Side-chain replacements in a minibinder

The target was the plasmid replication, integration and excision activator from Pseudonocardiaceae.

Target sequence: MAIPAGHRFPITFDELFPQGFFVISVERGKDWVDGKSRDAVDKVSGRPVWVVQGTDPSAKGKNTGQVVKIAAEVQPVPPEVLAGTPFRPAVFTGLKVTPYVKDNWVTYTVWADEMVSPQQASRRGGSSPKSDGGSGQVAA

Starting binder sequence: EEEEEEEDDDDEEGGKPVSPKEFIEQLLKNRRRLKSKKLKSKSSRRARKIKILERIYNRYFAQ

The two are predicted to dock like this:
Amino acid sequence: MAIPAGHRFPITFDELFPQGFFVISVERGKDWVDGKSRDAVDKVSGRPVWVVQGTDPSAKGKNTGQVVKIAAEVQPVPPEVLAGTPFRPAVFTGLKVTPYVKDNWVTYTVWADEMVSPQQASRRGGSSPKSDGGSGQVAA
Amino acid sequence: EEEEEEEDDDDEEGGKPVSPKEFIEQLLKNRRRLKSKKLKSKSSRRARKIKILERIYNRYFAQ
Repeated sequence: MAIPAGHRFPITFDELFPQGFFVISVERGKDWVDGKSRDAVDKVSGRPVWVVQGTDPSAKGKNTGQVVKIAAEVQPVPPEVLAGTPFRPAVFTGLKVTPYVKDNWVTYTVWADEMVSPQQASRRGGSSPKSDGGSGQVAA
Repeated sequence: EEEEEEEDDDDEEGGKPVSPKEFIEQLLKNRRRLKSKKLKSKSSRRARKIKILERIYNRYFAQ
């Protein structure tokens, strides 16, 4: 009983993006098949793949870009900008990572079920009391 | 030249997903490489990704 390659391992938003995530764009995912670009479809769900480009403030240096992929029938809508800024803070639900290897370094692809505003994420989790033993099982 | 030494693309298209065995093996190799003085100061993004993957390893594979 082995976990297959390509398995998507759950992780929380706070673990993956402890300083948040800011959306730049949402685009339709593409595959490269037989020398042609095609709209990507998630093999697990059969749904269109959407690519969310954004920035991770925790990443310093030249390359702060981060991608989150969402399988959904409808294009995810970027959250509204923060007043007075060009930044669109977002929270992702159902976050998962899939390990892979590139150039002899282990890395991962990030998948999410939904992209929501920080306000919406707060409402969904706002009924959670202080973490007790019972609360630990709720995230499952 | 030497200003572009950093691999600037960590979100690349596809790549090769790895089995848990391969994942763990590569993770351990990369951990050792990061402890090298030569790589420690240049690879903060890689170090962050390694920490995330260590968390995955500990959560799902370590007992």

All structures and outcomes described here were computed predictions, not experimental measurements.

1. The takeaway for P20Q/F23L/F61M was that predicted binding held steady against the starting design, the first reference. In the binder's first helix, Q20 gained hydrogen bonding to the backbone of target I3, while the smaller L23 kept target P99 but lost V106. In the second helix, M61 gave up target F9. Gains and losses may have cancelled, and the reference stayed.

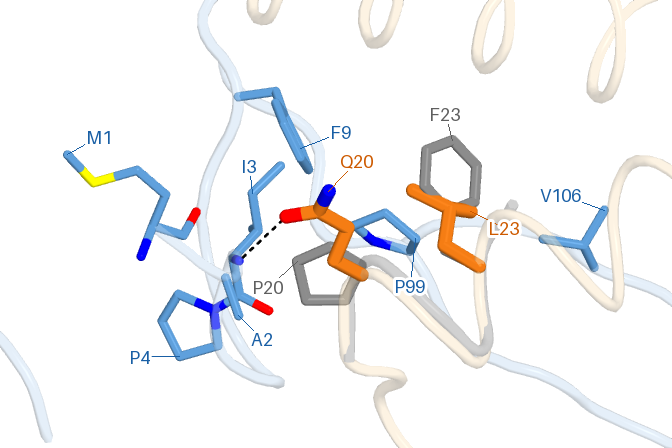
P20Q/F23L near target I3, P99 and V106, with old side chains gray, new ones orange and target residues blue. Dashes in these pictures mark polar contacts in a single prediction; a bond that most other predictions lack is treated as absent in the text.

2. In terms of predicted binding, P20E/K49R/I52V was neither a gain nor a loss, and it was set aside. Binder E20 formed a backbone hydrogen bond with target I3. On the second helix, R49 lost lysine's hydrogen bond to target T107, and the shorter V52 still met target L16 and Y108 but no longer reached I11.

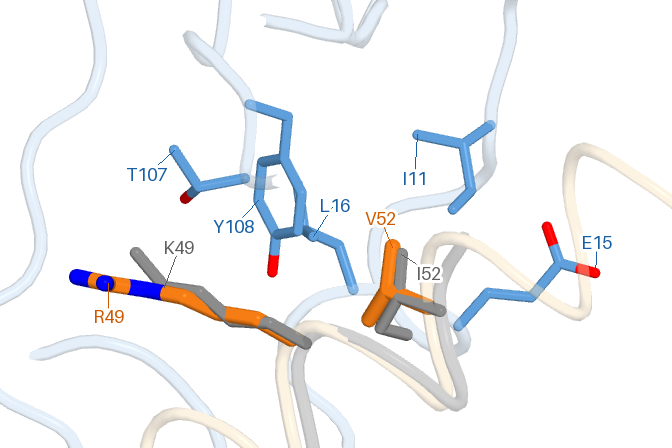
I52V/K49R with target I11, L16, T107 and Y108.

3. The P20M/Q26L/R48V variant was predicted to bind about as strongly as the reference, which was retained. Binder M20 lay against target I3, as proline had. On the first helix, L26 traded a hydrogen bond to target N104 for contact with W105. On the second, V48 lost arginine's salt bridge to target D56. The binder also shifted position, obscuring individual effects.

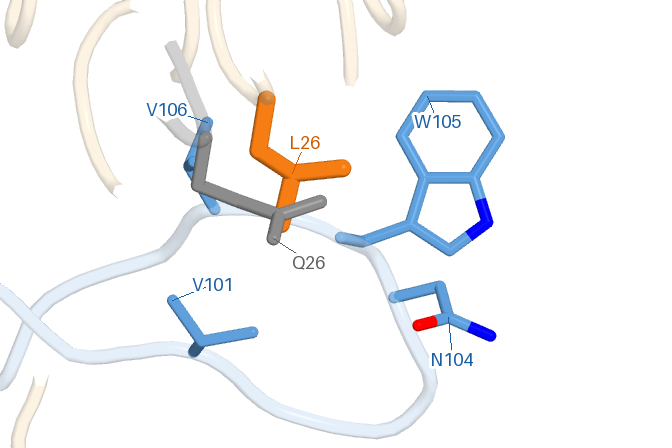
Q26L with target V101, N104, W105 and V106.

4. Modelling of R33K/K49N placed it level with the reference, so it was not adopted. Binder K33 rested on target W105 much as arginine had, and the amide of N49 hydrogen-bonded to target T107 and Y108. This suggested that a neutral polar group could stand in for the charge at position 49.

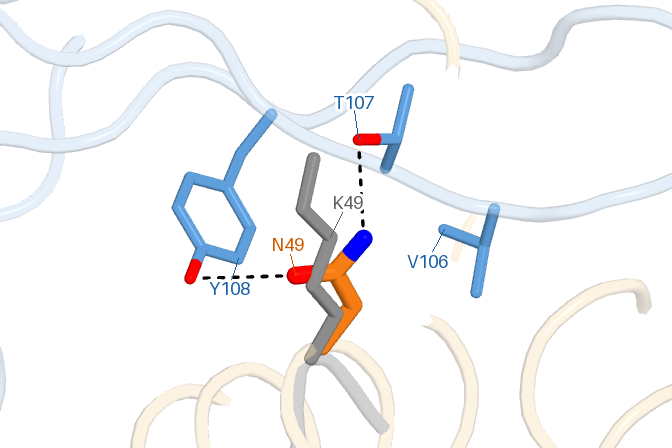
K49N with target V106, T107 and Y108.

5. The predicted effect of D11N/E13K/P17Y on binding was positive, and this design became the reference. All three replacements lay in the loop before the first helix. Binder Y17 kept proline's contacts with target A5 and G6 and extended to the strand residues T98 and Y100. Binder K13 gained a backbone hydrogen bond with target K102, whereas N11 only grazed the surface. The broad aromatic ring plausibly helped, although this round did not isolate it.

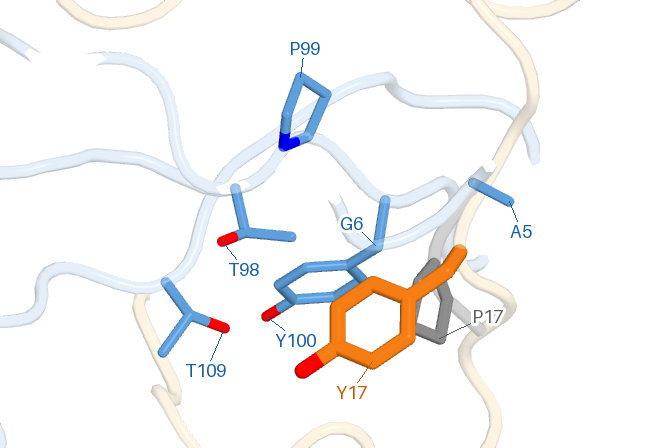
P17Y with target A5, G6, T98 and Y100.

6. When Y17P/Q26R was introduced, the computed verdict for binding was impairment, and the pair was dropped. Restoring proline removed the loop's contacts from position 17 to target T98 and Y100. Binder R26 still hydrogen-bonded to target N104 but lost V106. The result fitted a useful role for tyrosine, though either replacement could have contributed.

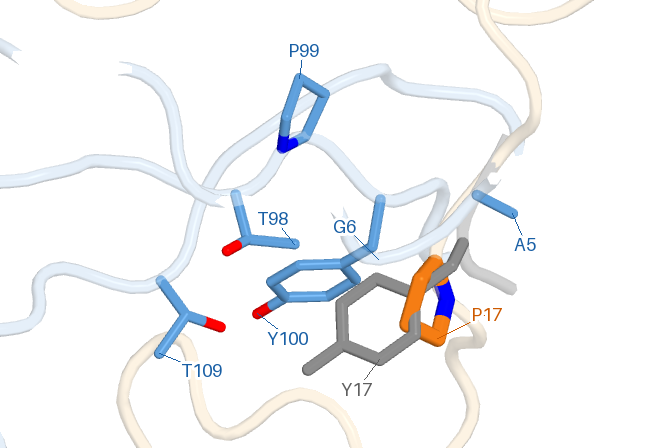
Y17P with target A5, G6, T98 and Y100.

7. For K37I/L53E, the takeaway was that predicted binding deteriorated sharply, and the reference stood. The variant could not be placed reliably on the target, so its contacts were unknown. Binder K37 had been a loop residue without a stable partner, whereas L53 had nestled among target P99, V106, T107 and Y108. Burying a carboxylate in that largely nonpolar patch was the likelier problem.

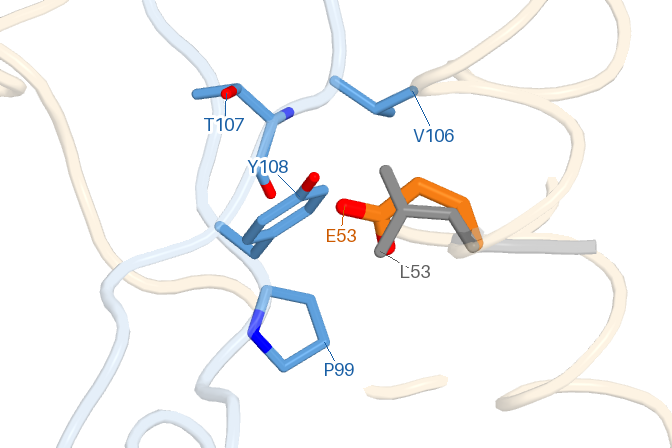
L53E with target P99, V106, T107 and Y108.

8. In modelled binding, D8E/N11D/Q26K was neither an advance nor a setback, and it was not kept. The binder's loop residues E8 and D11 only brushed the target. Binder K26 lost the hydrogen bond to target N104 but still lay against V101 and V106, perhaps because lysine's long hydrocarbon stem could replace glutamine's.

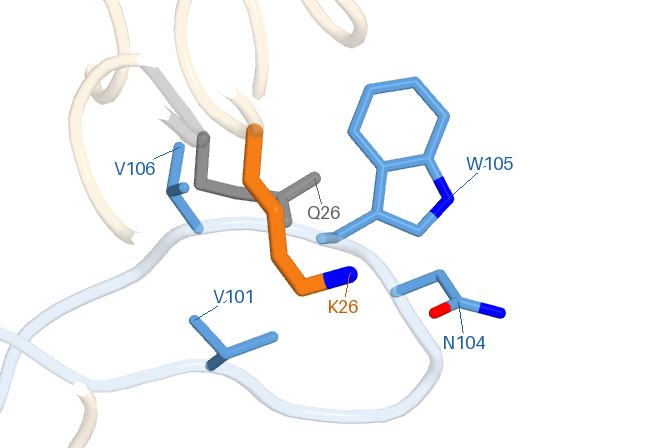
Q26K with target V101, N104 and V106.

9. The V18M/R45A/R48Y variant was expected to bind about as well as the reference, which remained in place. In the binder's loop, M18 added contacts with target Y100 and V106. On the second helix, A45 lost arginine's contacts with target T64 and G65, while Y48 preserved a hydrogen bond to the backbone of target L16. Neither arginine appeared essential, although methionine may have compensated.

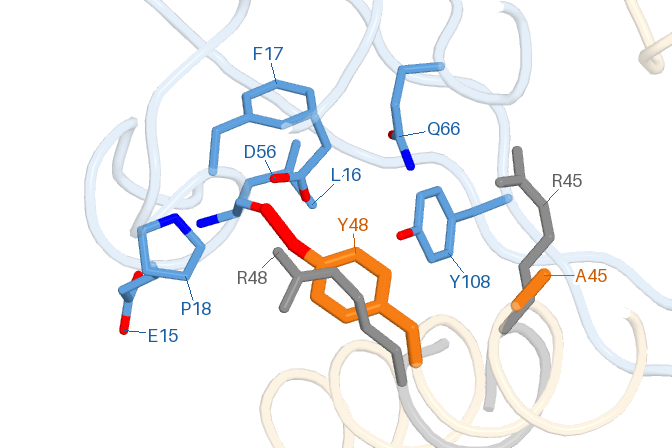
R48Y/R45A with target L16, P18, D56 and Q66.

10. Prediction placed R33L/L53V below the reference, and it was discarded. Binder L33 maintained contact with target W105, but V53 reached only target V106 and Y108, losing P99 and T107. Valine is shorter than leucine and less suited to a helix, which made position 53 the more plausible source of the loss.

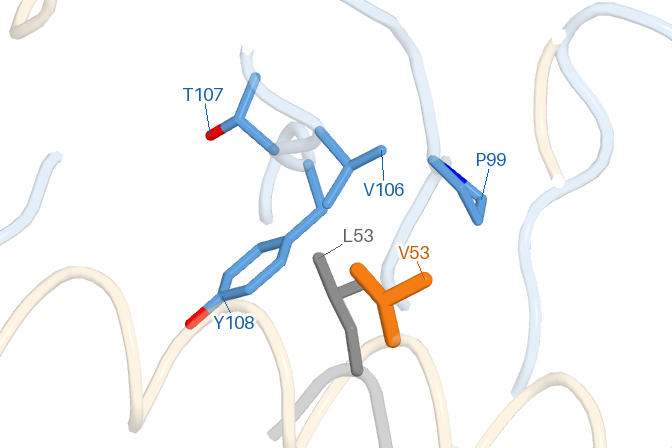
L53V with target P99, V106, T107 and Y108.

11. The computed effect of D8A/L53F/F61H on binding was strongly negative, leaving the reference unchanged. Binder position 8 had no lasting contact before or after. Binder F53 lost target P99, and the more polar H61 lost target I3 and F9. A rigid ring may have fitted poorly in leucine's place, but its cost could not be separated from that of histidine.

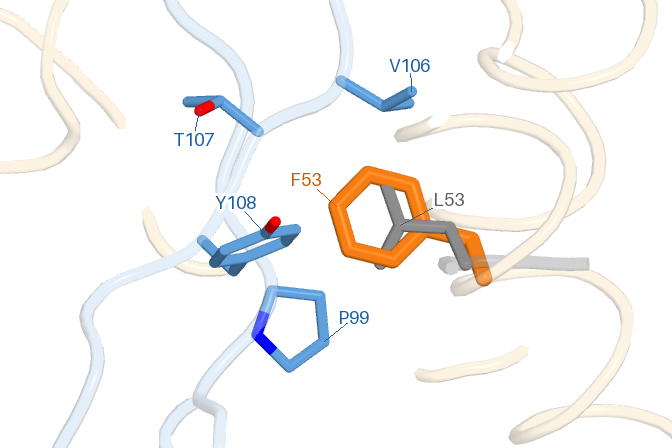
L53F with target P99, V106, T107 and Y108.

12. With P20G/K37R introduced, the predicted verdict was improvement, and this became the reference. Binder G20 exchanged proline's packing against target I3 for a backbone hydrogen bond, and Y17 gained a hydrogen bond to target T109. Binder R37 had no stable partner. Glycine's flexibility may have let the adjoining loop settle. The bond to target I3 was an incomplete explanation, since Q20 and E20 had also formed it in variants that showed no gain.

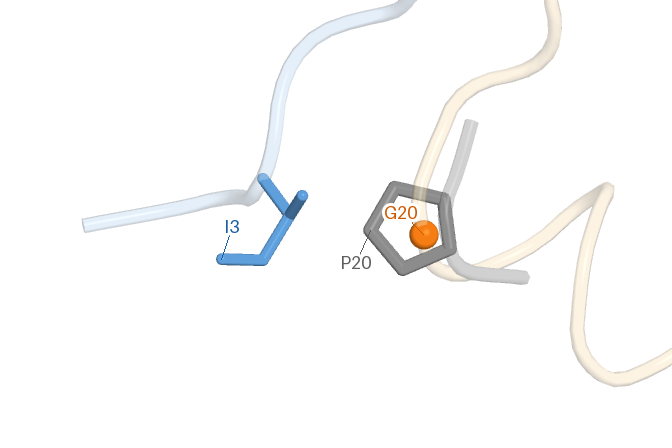
P20G with target I3.

13. The takeaway for V18Y/Y60R was weaker predicted binding, so neither replacement was carried forward. Binder Y18 kept target V101 but lost P99. Near the end of the second helix, R60 touched target I3 but gave up tyrosine's packing against F9 and P10 and its hydrogen bond to the P10 backbone. Either loss of fit could have accounted for the decline.

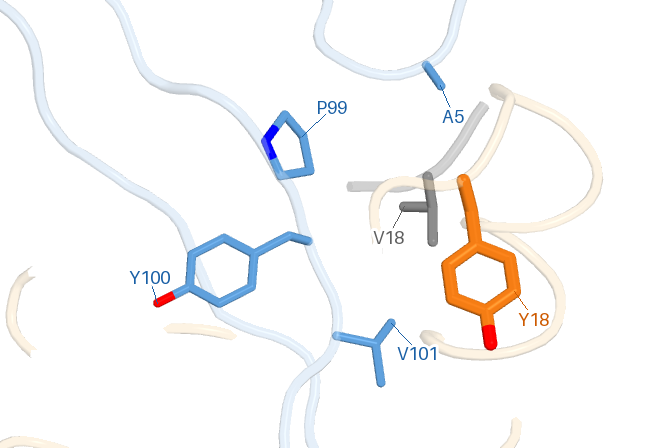
V18Y with target P99, Y100 and V101.

14. In terms of computed binding, E7M/K49N was no better or worse than the reference, which stayed. Binder M7 found no stable partner, and N49 again hydrogen-bonded to target T107 and Y108. As in round 4, asparagine seemed an adequate substitute for lysine, yet the extra hydrogen bond brought no evident benefit.

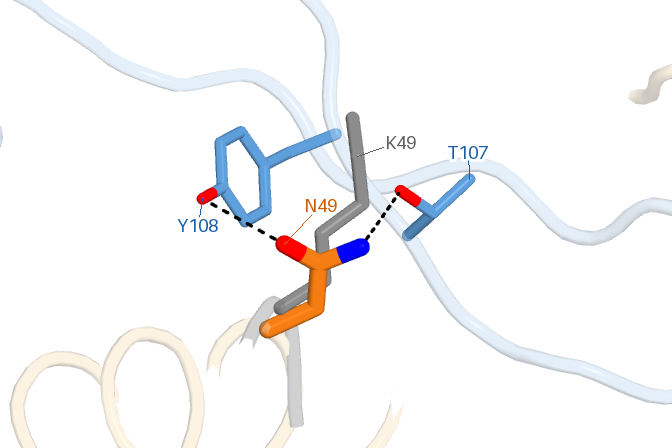
K49N with target T107 and Y108.

15. The K13E/K16L/Y17P variant was predicted to bind less strongly and was set aside. Binder L16 retained the bond to target V101, as suited an interaction between backbones. Binder E13 lost its hydrogen bond with target K102, and P17 met target A5 in place of G6, T98, Y100 and T109. Undoing two replacements from round 5 probably caused the decline.

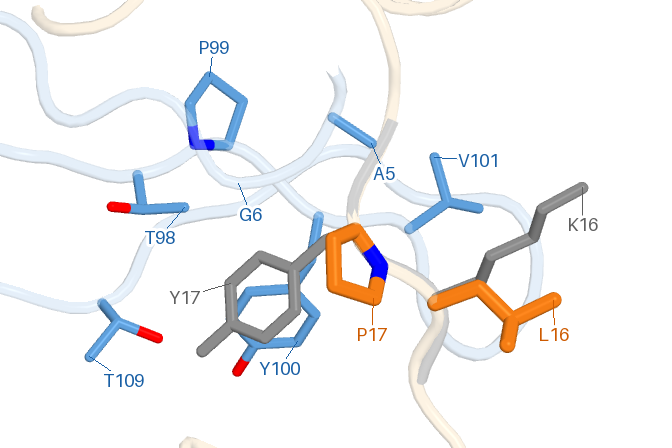
Y17P/K16L with target A5, T98, Y100, V101 and T109.

16. Modelling put Q26L/R33Q/Y60A below the reference, and it was not adopted. Binder L26 retained only target V101, while Q33 still met target W105. Binder A60 touched target F9 but lost both packing and hydrogen bonding with P10. Because Q26L had been tolerated in round 3, removal of the tyrosine ring was the stronger suspect.

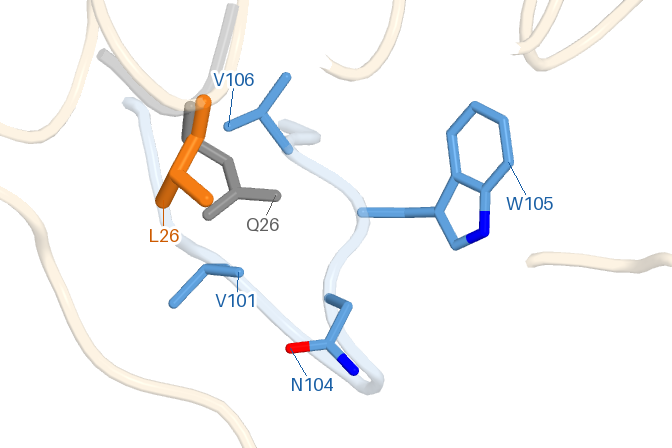
Q26L with target V101, N104, W105 and V106.

17. The predicted effect of S19T/F61I on binding was positive, making this design the reference. Binder T19, like serine, only skimmed target I3, P4 and A5. Binder I61 kept a nonpolar contact with target F9 but lost I3. These contacts did not explain the gain.

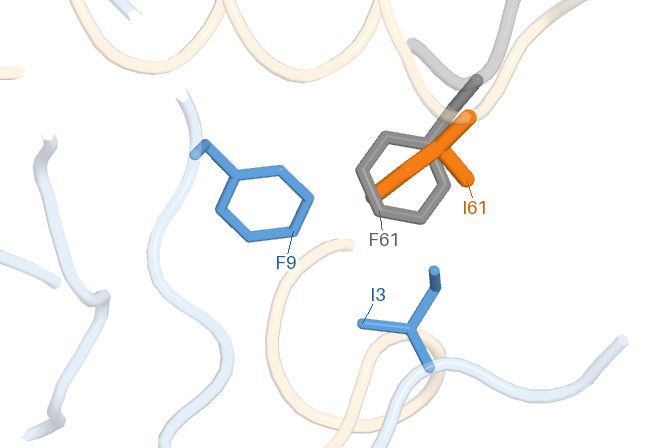
F61I with target I3 and F9.

The best design overall came from round 17 and carried D11N/E13K/P17Y/S19T/P20G/K37R/F61I. Its predicted binding was far better than that of the start, and its interface was modelled with confidence.

Final binder sequence: EEEEEEEDDDNEKGGKYVTGKEFIEQLLKNRRRLKSRKLKSKSSRRARKIKILERIYNRYIAQ

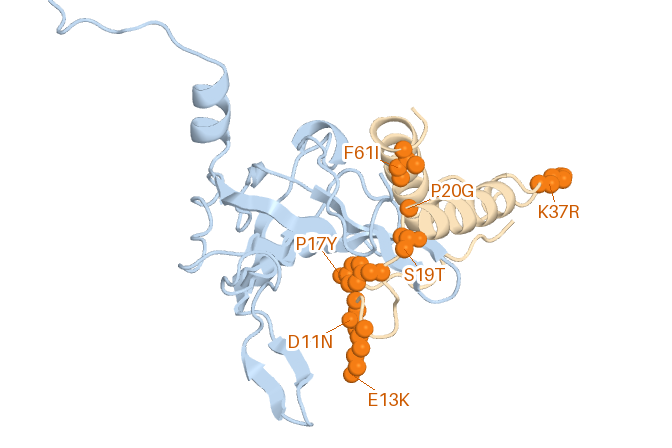
The final complex, with the target pale blue, the binder pale orange and side chains that differ from the start as orange spheres.

The predictions favored a nonpolar face on the binder's second helix: L53 against target P99, V106, T107 and Y108, with I52 and I56 around target I11. They also favored binder Y60 over target F9 and P10, with a hydrophobic residue such as isoleucine at 61. Around this core, binder position 49 accepted lysine or asparagine for hydrogen bonding to target T107. Binder R55 and R59 formed salt bridges with target E15, and binder N30 bonded to the backbone of target N104 and V106, although these three, like I56, were never varied.

In and beside the binder's loop, the favored combination included K13 and K16 making backbone hydrogen bonds with target K102 and V101, aromatic Y17 across target T98 and Y100, and G20 beside target I3. Binder positions 26, 33, 45 and 48 appeared more tolerant. With the caution that every replacement was tested alongside others, the predictions argued against a charged, shorter or aromatic residue at 53, proline at 17 and loss of the tyrosine at 60, and possibly against tyrosine at 18 and histidine at 61.